Biochemist: A phenylalanine sits on a beta strand of our target, a Ruania protein annotated as polyketide cyclase / dehydrase and lipid transport, and a nanobody lies against it.

The target sequence is MATFVSTWLVAAPPAAAWAVLTATQQWPQWWPGFTRVVQVRAGDDGGVGQRIHLTLNVGYRLRFGTEIVAVQPGQWARARVVGDLRGTGIWAARPVRGGTEMTIFWDVQVQRVWMRALAPVAGGLFAAAHARVMAAGERGLRQELTTREPTGNG

The starting nanobody is QVQLVETGGGLVQAGGSLRLSCVASGGLFSIAFVGWFRQAPGKERDFVAGILLSYDITYYQDSVKGRFTISRDNAKNTVYLQMNSLKPEDTAVYYCKAVPRPRRSSYPSTDVWGRGTLVTVSS

Predicted structure:
């Protein structure tokens, strides 16, 4: 089990940041590395039960799915993760001075045989790949929020 | 550097209760996540319960949901695992893990583990 915590800071209200992040089918448009995101089951009114399949390419390809299992609307969501990664994901947002702090939490184990065999010696490589994906996500989210909420529309 | 010490393990009969404590040197403010994990002999270390401290978001393995509760006391720099309705299959060494709050988004944080505390549930 590897646990990763990333903190993003964006200059937008929590509702706006949350709306962009939860529009998961749009991730390939702004989040480098995600090449395919497909919803395979819609969730209920709060989003519980939503299942998506993702392809992430970071020099090697990961195919995994998430299913939302708990939601506090506009604040956080928790997902079960299956496929090439197995475990839990949590996405949370809270207001801070000047915008929104987003926390992206992954508590997962790699499932590919070669990744499990290399994990004792290649953990730093996997952590570096994760950090690059998260840094790109923060930059992409910031850019997307500027594009969707231009100053002239205010 | 944060260090973790688990206490509270021991021998208990099935149906009984124990409370584990994970004391974090340096305090809980610098920590983003604390989790409890357990390892039975001959098995892989399994997740039990976790808390995202900044948000008070808790989550549990299905087999312990409703029986175990994770909580914290900031004044004592401690995260607790209250274990009720214990079963023999809960027998394991219990470890706490902390993930420090990230200081830079471009560098990964290093997980910190405690040494573990043994819980034995007799039938």
């Amino acid at each position: 089990m590897a646990t990763f915590v990333s903190t993003w800071l964006v200059a937008a209200p929590p509702a706006a940041a949350w709306a962009v992040l939860t529009a998961t089918q749009q991730w390939p448009q702004w989040w480098p590395g995600f090449t395919r995101v497909v919803q395979v089951r819609a969730g209920d009114d709060g989003g519980v039960g939503q299942r998506i399949h993702l392809t992430l390419n970071v020099g090697y390809r990961l195919r995994f799915g998430t299913e939302i299992v708990a939601v506090q609307p506009g604040q956080w969501a928790r997902a079960r993760v299956v496929g090439d990664l197995r475990g839990t994901g949590i996405w949370a947002a809270r207001p801070v001075r000047g915008g929104t702090e987003m926390t992206i939490f992954w508590d997962v184990q790699v499932q590919r045989v070669w990744m499990r065999a290399l994990a004792p010696v290649a953990g730093g490589l996997f952590a570096a790949a994760h950090a690059r994906v998260m840094a790109a996500g923060e930059r992409g989210l910031r850019q997307e929020l500027t594009t969707r909420e231009p100053t002239g529309n205010g | 550097q944060v260090q973790l010490v688990e206490t509270g393990g021991g021998l208990v009969q099935a149906g009984g209760s124990l409370r584990l404590s994970c004391v974090a040197s340096g305090g809980l403010f610098s920590i983003a996540f604390v989790g409890w994990f357990r390892q039975a002999p001959g098995k892989e270390r399994d997740f039990v319960a976790g808390i995202l401290l900044s948000y008070d978001i808790t989550y549990y393995q299905d087999s312990v949901k409703g029986r175990f509760t994770i909580s914290r006391d900031n004044a004592k720099n401690t995260v607790y695992l209250q274990m009720n309705s214990l079963k023999p299959e809960d027998t394991a060494v219990y470890y706490c893990k902390a993930v420090p709050r990230p200081r830079r988004s471009s560098y990964p944080s290093t997980d910190v583990w405690g040494r573990g505390t043994l819980v034995t549930v007799s039938s």

Structural biologist: That is the target's Phe105, numbering each chain sequentially rather than by an antibody scheme. All structures and binding effects here are model predictions, and experiments might disagree. Each mutant alters the nanobody and is compared with the baseline, the best design so far.

Biochemist: Is phenylalanine 33 to tryptophan, with tyrosine 59 to glutamate, a gain-of-binding mutant?

Structural biologist: No, it loses predicted binding. In CDR1, Trp33 still touches the target's Thr3 and Phe105. In CDR2, Glu59 forms a salt bridge with target Arg78 but gives up tyrosine's packing on Thr88, Ile90 and Phe105 and its hydrogen bond to Asp107, probably a poor exchange.

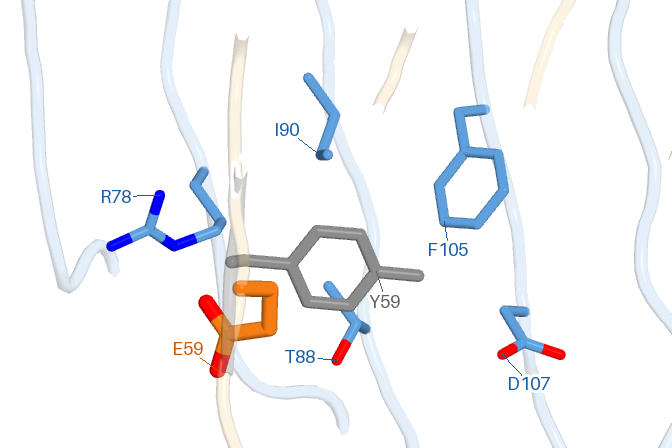
Tyrosine 59 to glutamate near Arg78 and Phe105, with the old side chain gray, the new orange and target residues blue. Here and below, any dashes link polar atoms that lie close in one sampled model; the discussion ignores those that don't recur across predictions.

Biochemist: Does phenylalanine 33 to leucine, with serine 105 to threonine, tighten or loosen the complex?

Structural biologist: It loosens the modelled complex greatly. Leu33 keeps the target's Phe105 but loses Thr3, and the nanobody's Leu52 slips off Phe105. Thr105, in CDR3, adds a backbone hydrogen bond to target Thr7, apparently too little compensation.

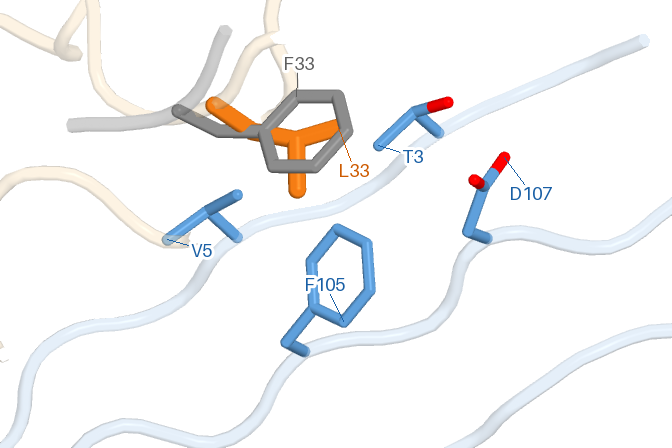
Phenylalanine 33 to leucine, near target Thr3 and Phe105.

Biochemist: Where does tyrosine 59 to methionine, with aspartate 111 to serine, stand?

Structural biologist: Behind the baseline in predicted binding. Flexible, nonpolar Met59 reaches the target's Ile90 and Phe105 but loses Arg78, Thr88 and the Asp107 hydrogen bond. In CDR3, Ser111 drops a faint contact with target Thr3.

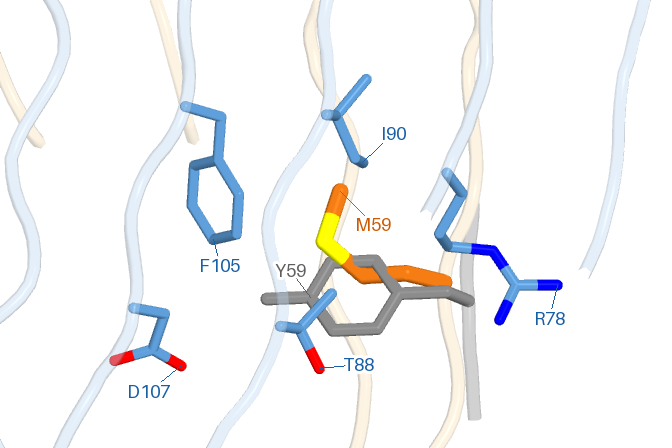
Tyrosine 59 to methionine, near target Ile90, Phe105 and Asp107.

Biochemist: Does alanine 32 to phenylalanine, with lysine 97 to histidine, gain binding?

Structural biologist: No, the predicted loss is large. Phe32 extends CDR1's contact from target Val5 to Thr103 and Phe105, but in CDR3 the shorter His97 loses lysine's hydrogen bond to Thr3, and Val99 leaves Val5. The added bulk may displace its neighbors.

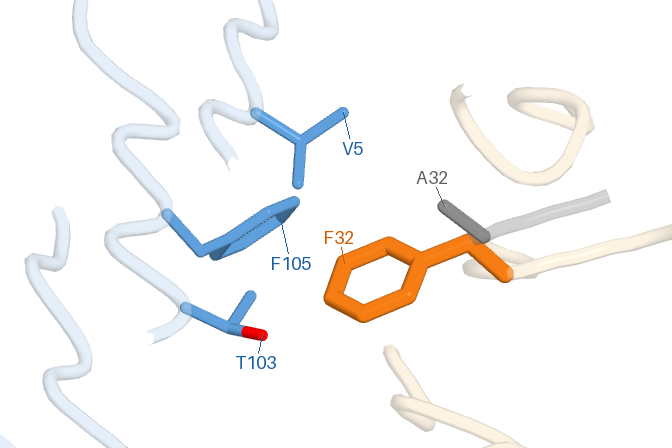
Alanine 32 to phenylalanine, near target Val5, Thr103 and Phe105.

Biochemist: Is the complex tighter or looser with phenylalanine 33 to serine and leucine 52 to glutamine?

Structural biologist: Much looser in the prediction, with no reliable placement of the nanobody. Both original side chains cover the target's Phe105, so making them polar plausibly removes a hydrophobic anchor.

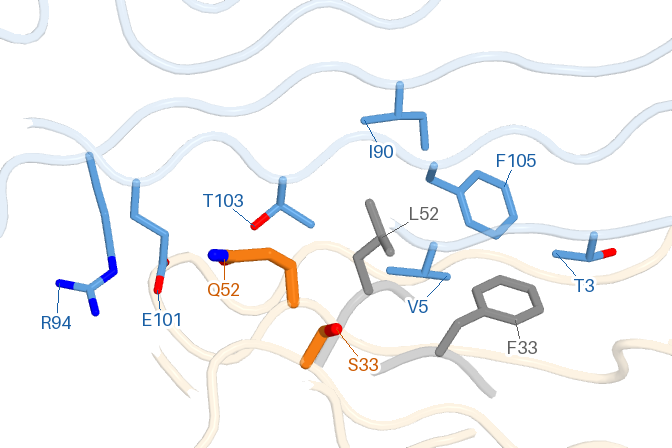
Leucine 52 to glutamine and phenylalanine 33 to serine, around target Phe105.

Biochemist: How does phenylalanine 33 to tyrosine, with serine 109 to asparagine, compare?

Structural biologist: It is predicted to be ahead, and both substitutions enter the baseline. Tyr33 preserves the ring contacts with target Thr3 and Phe105. Asn109, in CDR3, grazes target Phe4 and Val5, where serine has no steady partner. Such small differences leave the gain largely unexplained.

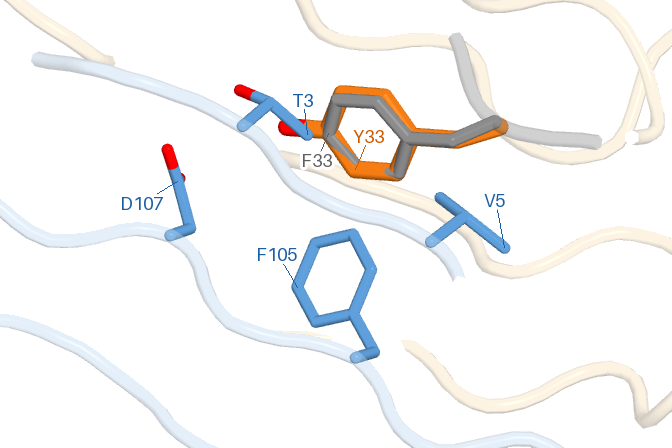
Phenylalanine 33 to tyrosine, near target Thr3, Phe105 and Asp107.

Biochemist: Is there a gain from tyrosine 33 to phenylalanine with tyrosine 107 to phenylalanine?

Structural biologist: No, computed binding falls. Position 33 keeps its partners, while 107, in CDR3, loses a light touch on target Val5. Either hydroxyl could matter, and the contacts do not say which.

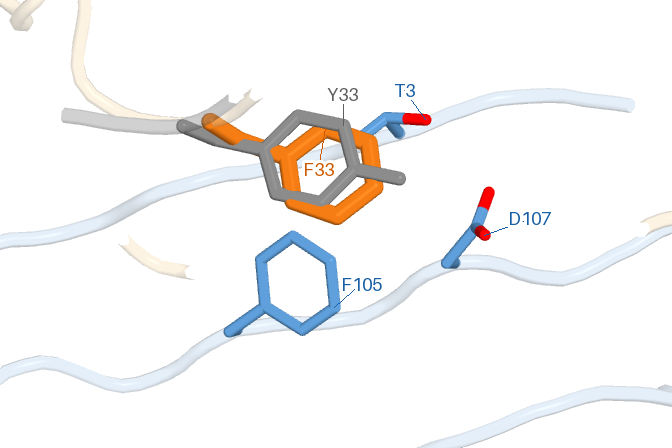
Tyrosine 33 to phenylalanine, near target Thr3, Phe105 and Asp107.

Biochemist: Does arginine 101 to tyrosine, with serine 105 to asparagine, tighten or loosen things?

Structural biologist: Neither; the modelled binding is about unchanged, and the baseline stays. CDR3's Arg101 pairs with the target's Glu101 but sits near its positive Arg94. Tyrosine avoids that repulsion, hydrogen-bonds to the glutamate and touches Thr7, while Asn105 loses serine's hydrogen bond to target Glu138. These effects may cancel.

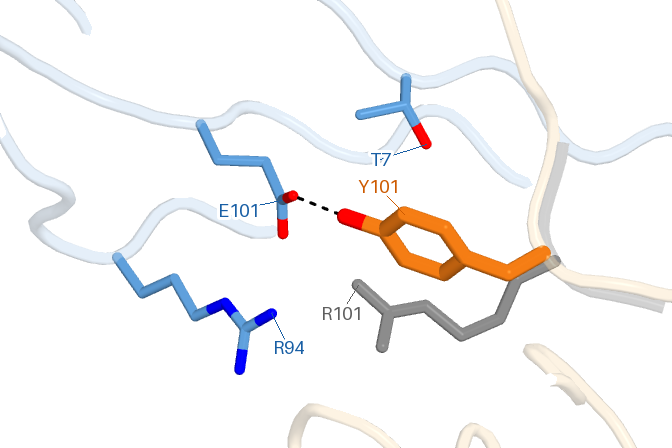
Arginine 101 to tyrosine, near target Thr7, Arg94 and Glu101.

Biochemist: Where does lysine 97 to serine, with proline 102 to threonine, fall?

Structural biologist: Far behind in predicted binding, and its position on the target is uncertain. Serine is probably too short for lysine's hydrogen bond to target Thr3, and removing the proline that rests on Val5 may make CDR3 floppier.

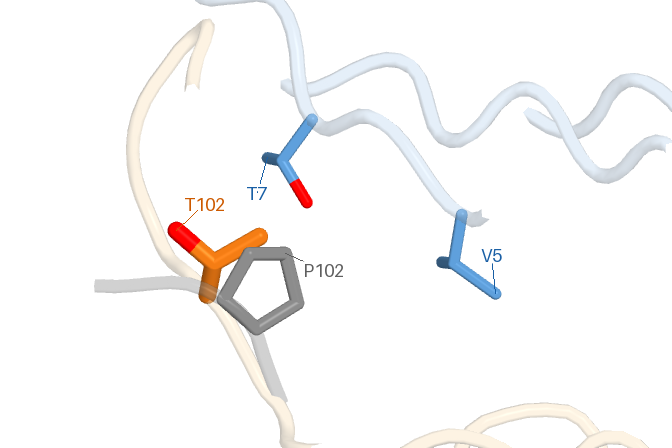
Proline 102 to threonine, near target Val5 and Thr7.

Biochemist: Should tyrosine 59 to isoleucine, with serine 105 to phenylalanine, count as a gain?

Structural biologist: No, it loses computed binding. Ile59 retains all of tyrosine's packing partners but cannot hydrogen-bond to target Asp107, which suggests that the hydroxyl is useful. The nanobody's new Phe105 also gives up serine's bond to target Glu138 and finds no replacement.

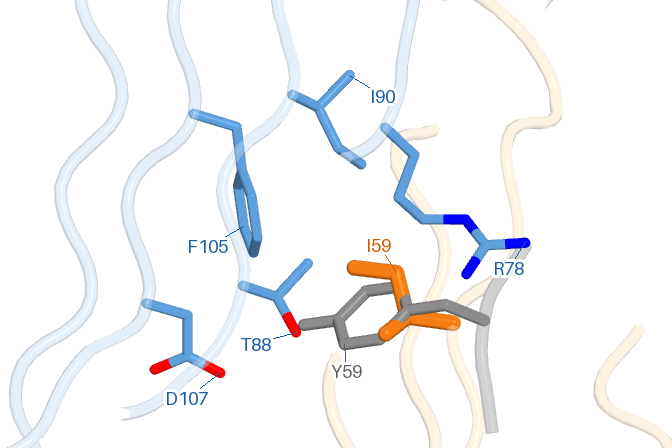
Tyrosine 59 to isoleucine, near target Ile90, Phe105 and Asp107.

Biochemist: Does leucine 52 to isoleucine, with tyrosine 55 to phenylalanine, tighten the complex?

Structural biologist: It loosens it in the model. Within CDR2, Ile52 adds target Ile90 to its Phe105 contact. Phe55 still lies on target Ala92, Ala93, Arg94 and Thr103 but lacks the hydroxyl that bonds to Thr103, a plausible cost.

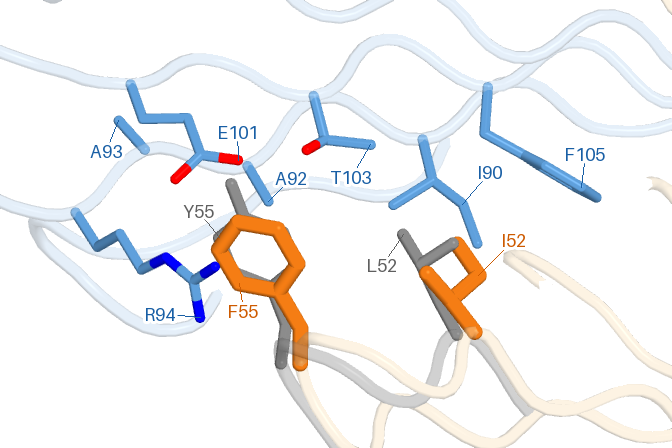
Tyrosine 55 to phenylalanine and leucine 52 to isoleucine, near target Ile90, Thr103 and Phe105.

Biochemist: Where does proline 108 to isoleucine, with aspartate 111 to glutamate, stand?

Structural biologist: Ahead in predicted binding, so both substitutions join the baseline. One carbon longer than aspartate, Glu111 reaches the backbone of target Thr3 with a hydrogen bond. Position 108 makes no steady contact either way, but replacing proline may let CDR3 resettle: Tyr107 now rests on target Ala131, and Asn109 on Phe4. Ser54 also makes a backbone hydrogen bond to target Arg94.

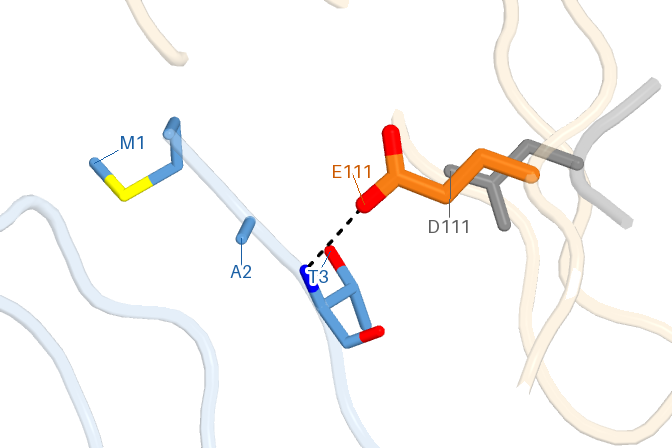
Aspartate 111 to glutamate, near target Met1, Ala2 and Thr3.

Biochemist: Does isoleucine 57 to threonine, with tyrosine 107 to asparagine, gain binding?

Structural biologist: No, predicted binding drops sharply. Tyr107 lies along a target helix, covering Ala131, Met134 and Ala135 and hydrogen-bonding to Glu138; asparagine merely brushes Val5. In CDR2, Thr57 keeps target Trp76 but loses Ile90. Two hydrophobic contacts thus shrink together.

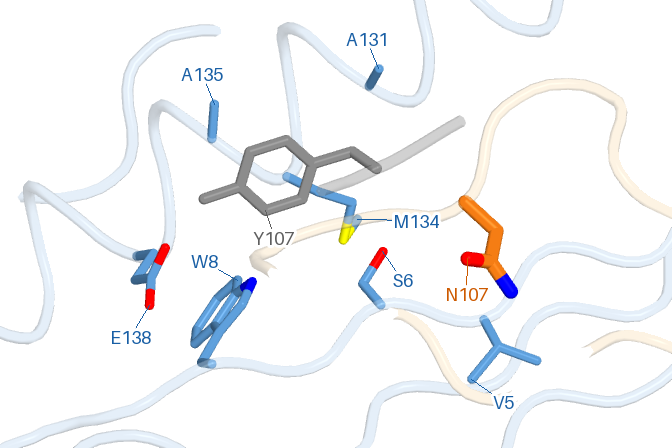
Tyrosine 107 to asparagine, near target Ala131, Met134, Ala135 and Glu138.

Biochemist: Does serine 54 to tyrosine, with asparagine 109 to valine, tighten or loosen binding?

Structural biologist: It loosens the computed complex. Tyr54 leans on target Arg94 in place of the backbone hydrogen bond. Val109 leaves target Phe4 and only skims Thr3 and Val5, perhaps because its branched shape fits less well.

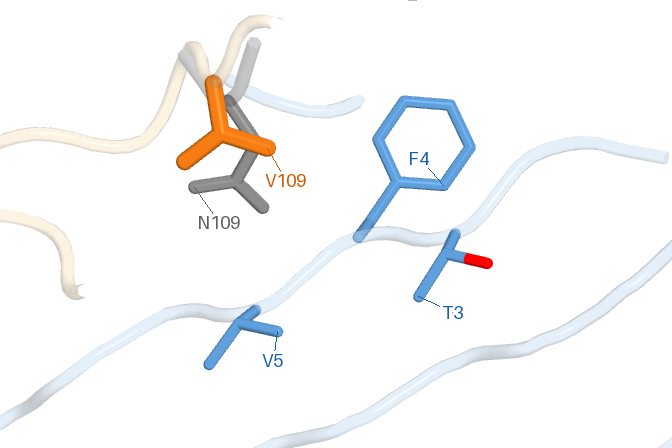
Asparagine 109 to valine, near target Thr3, Phe4 and Val5.

Biochemist: How does proline 102 to valine, with asparagine 109 to aspartate, compare?

Structural biologist: It falls far behind in the prediction. Pro102's contacts with target Val5 and Ser6 vanish, as does Asn109's with Phe4. Losing a rigid ring and adding a charge may pull CDR3 away from that strand.

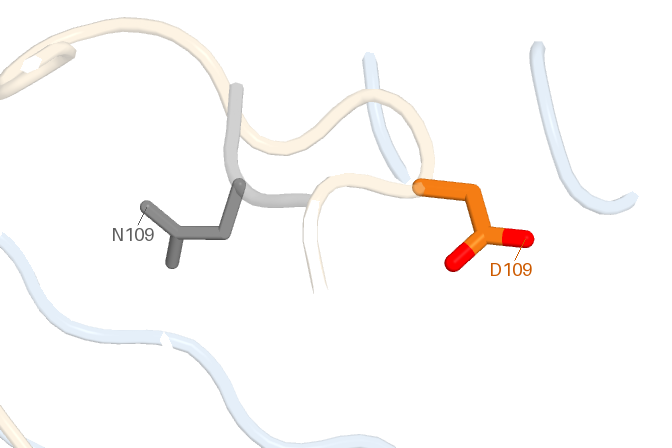
Asparagine 109 to aspartate, with the old binder laid onto the new pose and no target residue close enough to draw.

Biochemist: Is tyrosine 59 to aspartate, with tyrosine 107 to phenylalanine, a gain-of-binding mutant?

Structural biologist: No, it shows a large predicted loss. Like glutamate, Asp59 pairs with target Arg78 but abandons tyrosine's other partners. Phe107 retains only Ala131 on the target helix, so the hydroxyl's bond to Glu138 may help seat the ring.

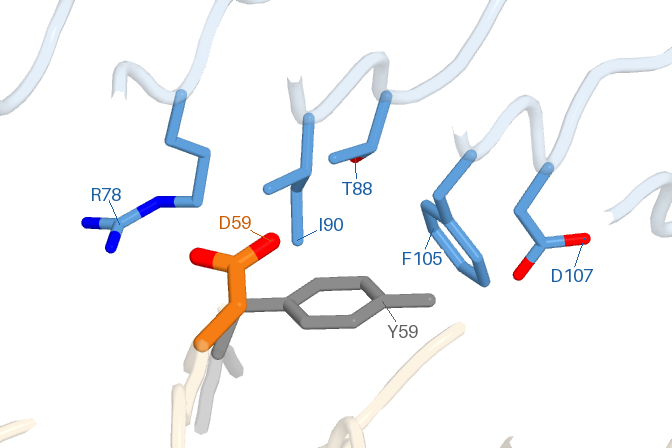
Tyrosine 59 to aspartate, near target Arg78, Phe105 and Asp107.

Biochemist: Does lysine 97 to glutamine, with asparagine 109 to tyrosine, tighten the complex?

Structural biologist: It loosens the modelled complex greatly. Gln97 keeps the hydrogen bond to target Thr3, and Tyr109 spreads over Ala2, Phe4, Gly123 and Ala127. However, the nanobody's contacts with target Val5 through Ala32, Arg94 through Ser54 and Asp107 through Tyr59 disappear. The larger ring may shift the pose, or lysine's charge may matter.

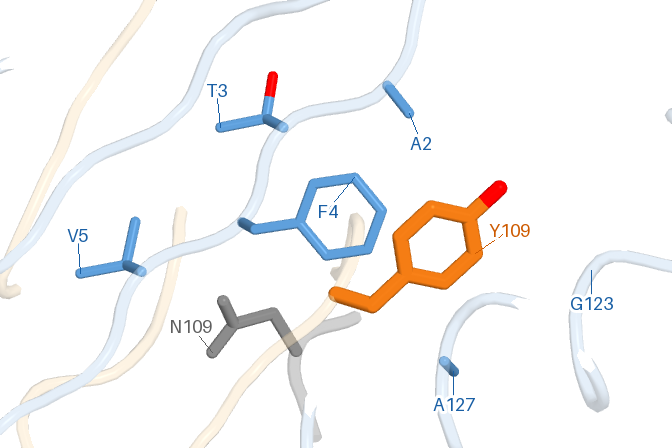
Asparagine 109 to tyrosine, near target Ala2, Phe4, Gly123 and Ala127.

Biochemist: Where does serine 54 to leucine, with isoleucine 57 to leucine, stand?

Structural biologist: About level in predicted binding, so the baseline stays. Leu57 preserves contact with target Trp76 and Ile90, and Leu54 trades the Arg94 hydrogen bond for packing. New bonds from the nanobody's Ser105 and Ser106 to target Arg142 and Thr7 bring no net gain.

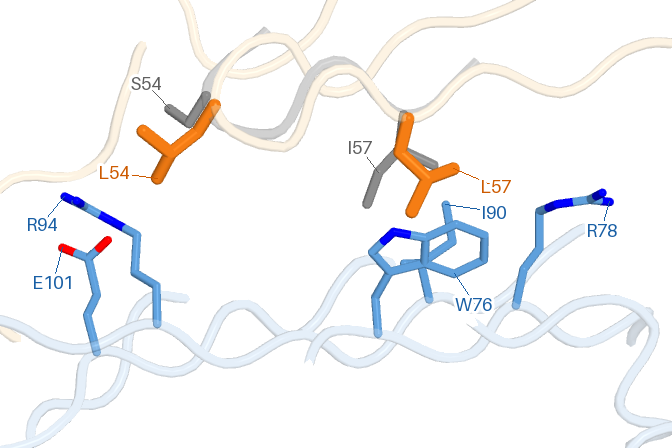
Isoleucine 57 to leucine and serine 54 to leucine, near target Trp76, Ile90 and Arg94.

Biochemist: Which design is best overall?

Structural biologist: The one carrying phenylalanine 33 to tyrosine, proline 108 to isoleucine, serine 109 to asparagine and aspartate 111 to glutamate. Its predicted binding is far better than the starting design's, with a confidently modelled interface.

Its sequence is QVQLVETGGGLVQAGGSLRLSCVASGGLFSIAYVGWFRQAPGKERDFVAGILLSYDITYYQDSVKGRFTISRDNAKNTVYLQMNSLKPEDTAVYYCKAVPRPRRSSYINTEVWGRGTLVTVSS

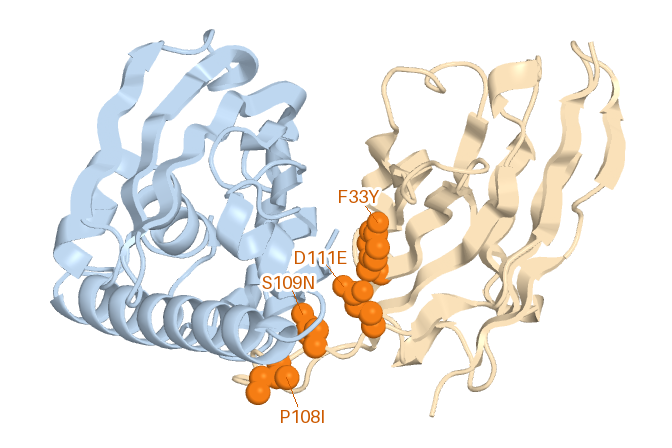
The whole final complex, with the target pale blue, the binder pale orange and side chains that differ from the start as orange spheres.

Biochemist: What does this target want from a binder?

Structural biologist: Substitutions come in pairs, so individual credit is inferred. The predictions favor hydrophobic cover over the target's Phe105, Ile90 and Trp76, from an aromatic ring at nanobody position 33 and aliphatic side chains at 52 and 57. They favor tyrosines at 55, 59 and 107, each combining packing with a hydrogen bond, to target Thr103, Asp107 and Glu138 respectively. Along the target's first strand, they favor a small Ala32, a rigid Pro102, a neutral Asn109, and Lys97 and Glu111 long enough to reach Thr3.

They argue against making the hydrophobic core polar, stripping those tyrosine hydroxyls, trading Tyr59 for a salt bridge, or adding bulk that gains local contacts while neighbors lose theirs.